Engineer: The target is a PIN domain-containing protein, with this sequence: MSVLIDTNILLDVALKREPFYQASALAMAKARSVGDTLLCATSVTTLHYFLRQKQGEAGARRFLDQCLNAMTVARVEKATLQAASNSPMADFEDGVIAHAAQACAASLILTRNPKDFVKSPVPAVTPEAYLNQP

The starting minibinder is: GKDKEEKKKELKKKMMKEVDEIFDEMEKNDDDEGGGEFDLLEFLKKADKLYKQYQKEMRKVMKQ

Here is the predicted structure of the unmutated complex.
Amino acid sequence: MSVLIDTNILLDVALKREPFYQASALAMAKARSVGDTLLCATSVTTLHYFLRQKQGEAGARRFLDQCLNAMTVARVEKATLQAASNSPMADFEDGVIAHAAQACAASLILTRNPKDFVKSPVPAVTPEAYLNQP
Amino acid sequence: GKDKEEKKKELKKKMMKEVDEIFDEMEKNDDDEGGGEFDLLEFLKKADKLYKQYQKEMRKVMKQ
Repeated sequence: MSVLIDTNILLDVALKREPFYQASALAMAKARSVGDTLLCATSVTTLHYFLRQKQGEAGARRFLDQCLNAMTVARVEKATLQAASNSPMADFEDGVIAHAAQACAASLILTRNPKDFVKSPVPAVTPEAYLNQP
Repeated sequence: GKDKEEKKKELKKKMMKEVDEIFDEMEKNDDDEGGGEFDLLEFLKKADKLYKQYQKEMRKVMKQ
């Protein structure tokens, strides 16, 4: 069972963002304990962009190194981008994440914004909802 | 005695406070003399143990 971790979950943890980071951290820990955790390749560059602004280049790269050691990267290839471009999902970047998740056979996407994934081929849940599951 | 719903809320609140304590301890060690590095893998290991303990306690509450 594989869970793809959306960018906002990792930002919550990296930046200790209230009131979200506790649930995001626990949900990531749960996902890692039951299977592989996945990170979309495009999320890596997005994480760098936001973390550099808060933690500087060195801090951003340290956190990214740890993410890459802890998670499997969901590849983004031409077919992934074409699927996202043709997707009914409103946000292109979310479409890329969703189709990368599908290509890697992820069971679930962990995100704070499941409304953005309503038309996703892979179901999405919040950290709180994921923690309430058996 | 308290009903099940109140006990569940208290247990969740306790778990969230313990996550904060894990973060605080890792930041304190980072600030003291460590060189300023957050260790995500070590954090996730501690959070996993905490979550498993929480599940055990929640199962006991749900059996009441």

Analyst: All structures and binding outcomes here are computed predictions, so experiments might show something different.

Engineer: In the binder's second helix, L44 rests against target M28, A29 and R32. Can the L44E mutant out-bind the starting design, our first reference?

Analyst: No, it is predicted to fall short. The mutant has no reliably modelled position on the target. The likely trouble is that a charged carboxylate is costly to bury against methionine and alanine, even with an arginine nearby.

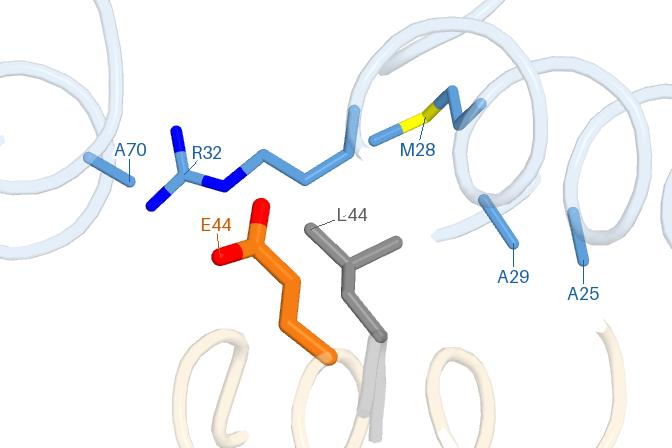
L44E with target M28, A29 and R32, showing the old side chain in gray, the new one in orange and target residues in blue. Only one of the repeated predictions is pictured each time, with dashes for its possible hydrogen bonds; the description keeps to bonds found in a majority of the models.

Engineer: On the same helix, binder L41 touches target A70. Is L41M an improvement over the reference?

Analyst: No, predicted binding is on par. Methionine keeps A70 and reaches target R32, while binder Y51 loses its hydrogen bond to target K30. The two similarly sized nonpolar side chains seem to serve equally well, and leucine stays.

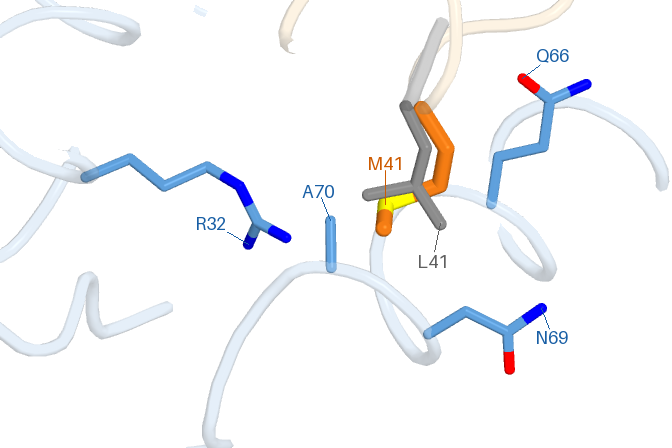
L41M beside target R32 and A70.

Engineer: Suppose L44F puts a ring where the binder's leucine meets target M28, A29 and R32. Would that make a poorer binder?

Analyst: No, it is expected to be about as good as before. Phenylalanine keeps those contacts and adds target A70, though binder L40 loses target F63. The site appears to tolerate extra nonpolar bulk without rewarding it, so the reference stands.

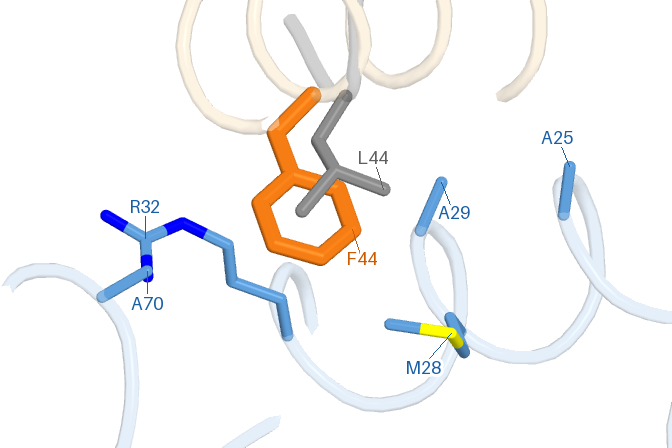
L44F among target M28, A29, R32 and A70.

Engineer: In the binder's loop, E37 lies against target R62. Would E37M disrupt binding?

Analyst: No, modelled binding looks undisturbed. Methionine also lies against R62, suggesting that the negative charge is dispensable. Binder M16 loses contact with target A23, and binder Y51 its hydrogen bond to target K30. The mutation is not kept.

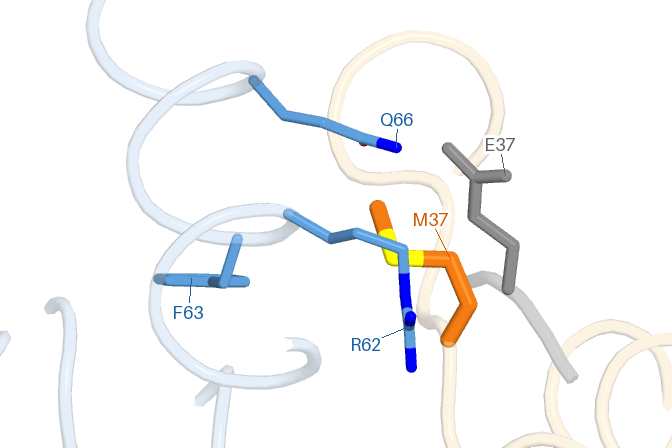
E37M near target R62, F63 and Q66.

Engineer: D20, in the binder's first helix, hydrogen-bonds to target Y21 and Q22 and leans on the latter. Which way, if any, does binding move with D20A?

Analyst: Neither way, in the prediction. Alanine only grazes those residues. Hydrogen bonds to a partner often just replace bonds to water, which may be why these are missed so little. Aspartate remains.

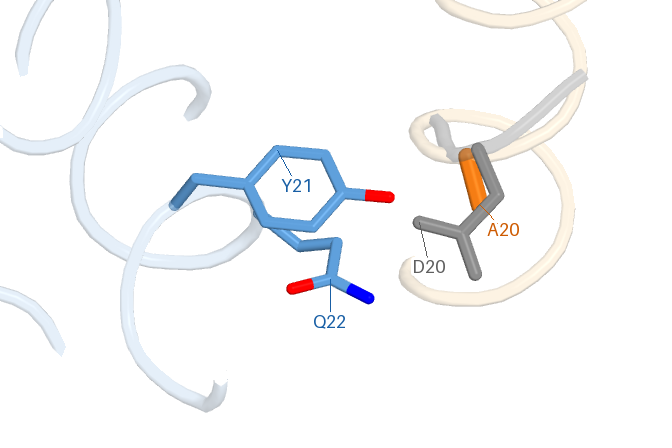
D20A next to target Y21 and Q22.

Engineer: Binder L40, in the second helix, nestles against target F63, Q66 and C67, with a backbone hydrogen bond to Q66. Can L40N out-bind the reference?

Analyst: No, its computed binding is weaker, and no dependable bound arrangement emerges. Asparagine is close to leucine in size, but its polar amide probably suits this largely nonpolar patch poorly.

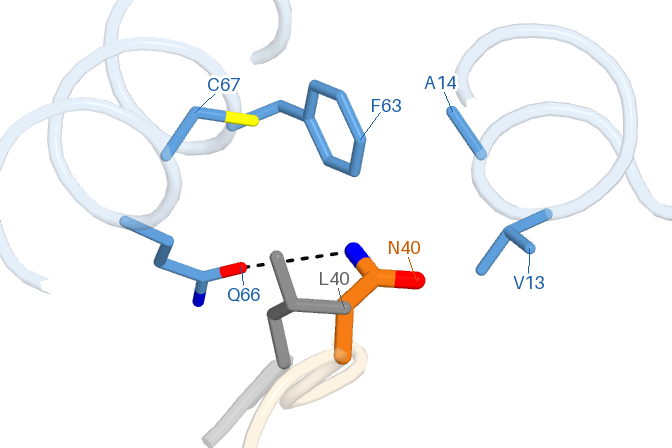
L40N with target F63, Q66 and C67.

Engineer: Back at binder L41, which touches target A70, is L41F an improvement?

Analyst: No, it is predicted to match the reference. The ring trades A70 for target R32, while binder F38 loses target F63 and binder Y51 loses its bond to target K30. A larger side chain seems to shift the contacts for no net benefit, so leucine is retained.

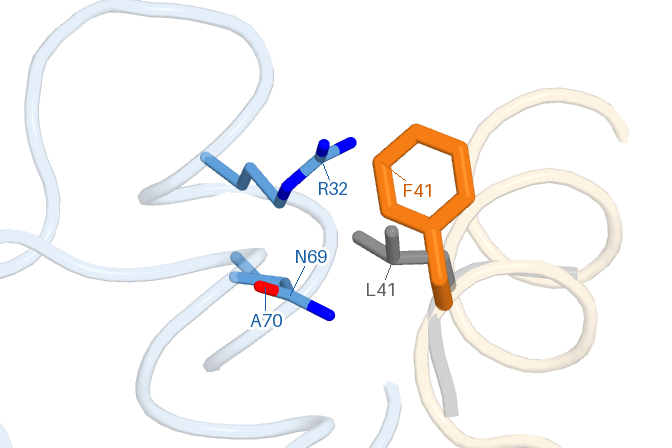
L41F alongside target R32, N69 and A70.

Engineer: Suppose E37S shortens the binder's loop residue that lies against target R62. Would binding be poorer?

Analyst: No, it is predicted to be better, and E37S becomes the reference. Serine hardly reaches R62, binder F38 and L40 both lose target F63, and binder Y51 loses its bond to target K30. These contacts don't explain the gain. Since methionine removes the charge without helping, perhaps a small polar residue suits the loop's shape.

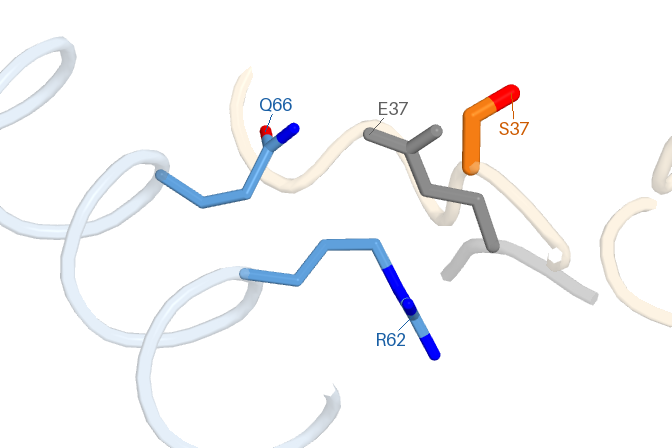
E37S near target R62 and Q66.

Engineer: With E37S in place, binder D20 still hydrogen-bonds to target Y21 and Q22, and sits near the negative charge of target E18. In which direction does D20A move binding now?

Analyst: There is no predicted shift. Alanine again makes only glancing contact with Y21 and Q22. Relief of charge repulsion may offset the lost hydrogen bonds, or both effects may be small. The reference keeps D20.

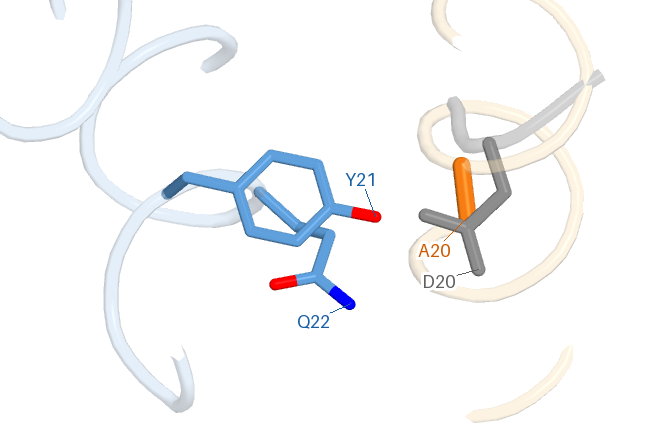
D20A with target Y21 and Q22.

Engineer: F23, in the binder's first helix, lies against target K16 and Y21. Can F23N out-bind the reference?

Analyst: No, it falls short in the prediction. Asparagine touches K16 and hydrogen-bonds to it, but loses Y21, and binder D24 loses its salt bridge to K16. The new bond apparently cannot make up for the ring's broad surface and that charge pair.

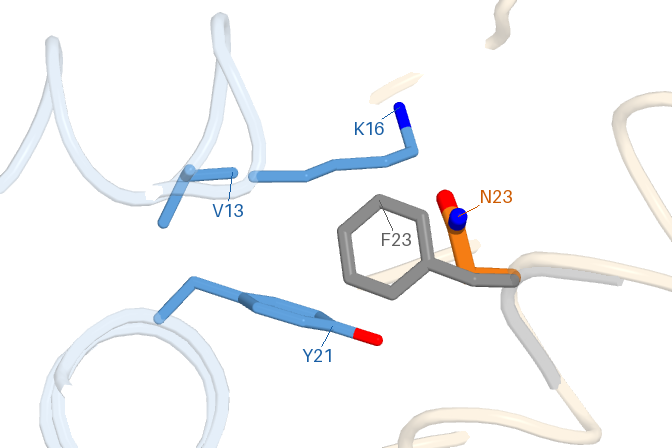
F23N beside target V13, K16 and Y21.

Engineer: Binder L40 now contacts target Q66 and C67, keeping its backbone hydrogen bond to Q66. Is L40G an improvement?

Analyst: No, it is a predicted step backward, and the binder's placement becomes uncertain. Glycine removes the side chain and can loosen a helix. Together with L40N, this suggests the site needs nonpolar bulk.

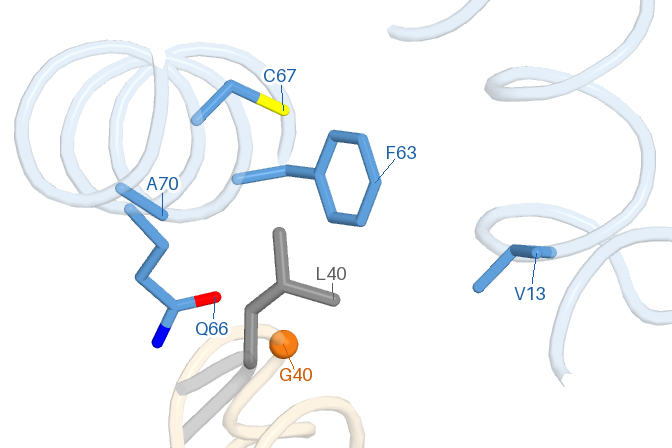
L40G with target F63, Q66 and C67.

Engineer: M16, in the binder's first helix, covers target Q22, A23 and L26. Suppose M16S is present. Is the binder poorer?

Analyst: Yes, it is expected to bind less well. Serine just brushes Q22 and leaves A23 and L26. Binder Y51 regains its bond to target K30, and binder D20 is no longer close to target E18, but the lost nonpolar packing probably outweighs both.

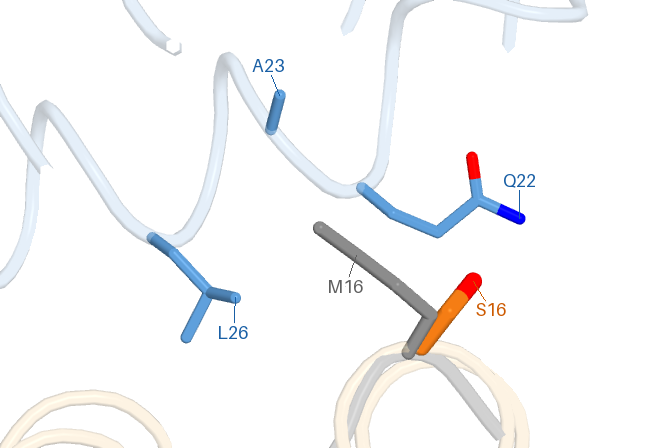
M16S facing target Q22, A23 and L26.

Engineer: One helical turn along, binder V19 sits against target Q22 and L26. Would V19S disrupt binding?

Analyst: Yes, predicted binding is severely disrupted. There is no trustworthy bound structure from which to read new contacts. Valine likely fills a snug space against L26, where serine would leave a gap and bury a hydroxyl.

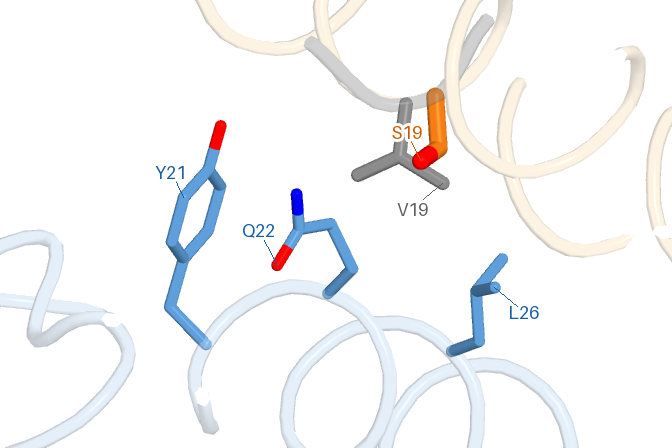
V19S with target Y21, Q22 and L26.

Engineer: In the current reference, binder L44 touches target M28 and A29. Which way does L44E take binding here?

Analyst: Downward: computed binding deteriorates, again with no reliable placement. Since phenylalanine is tolerated in the starting design and glutamate hurts in both backgrounds, nonpolar character seems to matter more than exact shape.

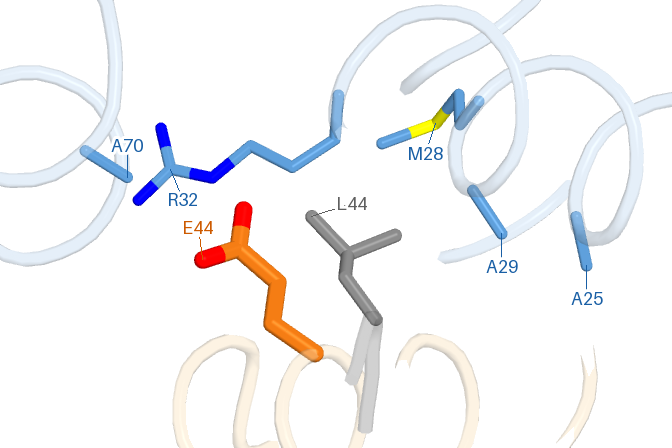
L44E among target A25, M28 and A29.

Engineer: F23Y adds a hydroxyl to the binder ring that meets target K16 and Y21. Can this mutant out-bind the reference?

Analyst: Yes, by a large predicted margin, and F23Y joins E37S in the reference. Tyrosine keeps K16 and Y21, touches target V13 and hydrogen-bonds to its backbone. Binder F43 also gains contact with V13. Unlike asparagine, tyrosine adds a polar bond while preserving the ring's packing, which probably explains the gain.

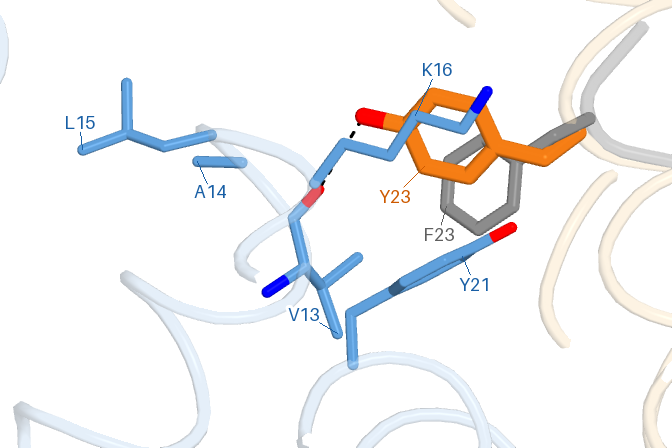
F23Y beside target V13, A14, K16 and Y21.

Engineer: Binder M16 now rests on target Q22 and L26. Is M16Y an improvement over this reference?

Analyst: Yes, it is a predicted improvement and is carried forward. Tyrosine covers target Q22, A23 and L26 and hydrogen-bonds to target E128, although binder D20 no longer presses against Q22. The ring plausibly supplies the bulk that serine lacks while carrying a hydroxyl far enough to reach the glutamate.

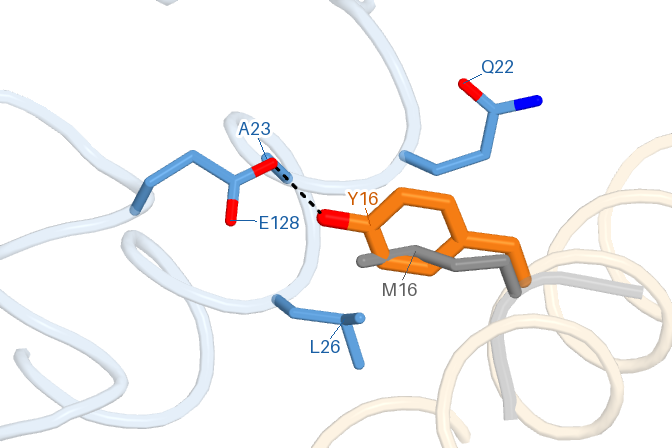
M16Y facing target Q22, A23, L26 and E128.

Engineer: In this reference, binder L41 touches both target R32 and A70. Would L41M disrupt binding?

Analyst: No, it looks undisturbed in the prediction. Methionine keeps both and adds target N69, but the extra reach seems to bring little, so leucine stays.

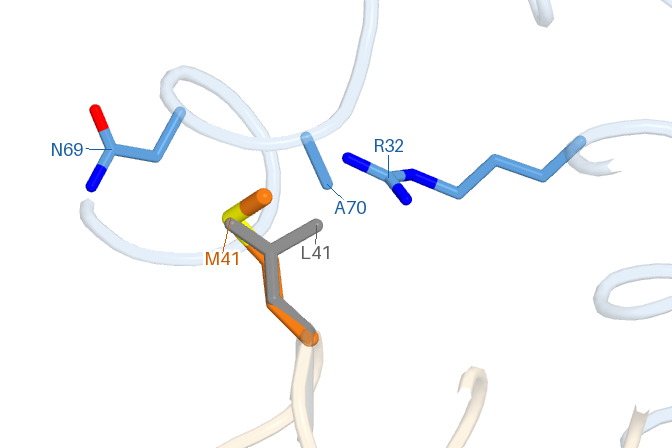
L41M alongside target R32, N69 and A70.

Engineer: Which design comes out best overall?

Analyst: The M16Y/F23Y/E37S mutant, which is predicted to bind far better than the start and has a confidently modelled interface. Its sequence is: GKDKEEKKKELKKKMYKEVDEIYDEMEKNDDDEGGGSFDLLEFLKKADKLYKQYQKEMRKVMKQ

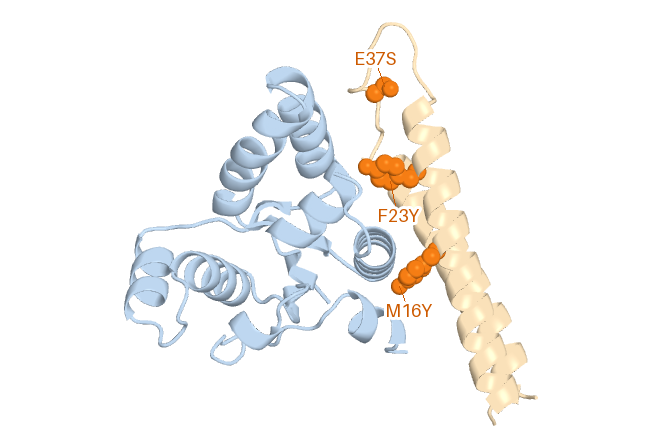
The whole final complex, with the target in pale blue, the binder in pale orange and the M16Y/F23Y/E37S side chains as orange spheres.

Engineer: What does this target want from a binder?

Analyst: The predictions favor nonpolar packing from both binder helices, supplemented by hydrogen bonds that leave it intact. On the first helix, that means valine at 19 against target Y21, Q22 and L26, flanked by tyrosines. Binder Y16 covers target A23 and L26 and reaches E128. Binder Y23 lies against target K16 and Y21 and, in the final complex, bonds to the backbone of target V13 and A14.

On the second helix, they favor leucine at 40 against target Q66 and C67, and a sizeable nonpolar residue at 44, leucine or phenylalanine, against target M28 and A29. In the loop, serine at 37 is preferred to glutamate or methionine, for unclear reasons. Binder position 41 accepts leucine, methionine or phenylalanine, and position 20 does as well with alanine as with aspartate.

The changes to avoid are those that give up nonpolar surface at the binder's main packing positions: serine at 16, asparagine at 23, asparagine or glycine at 40, glutamate at 44 and, above all, serine at 19.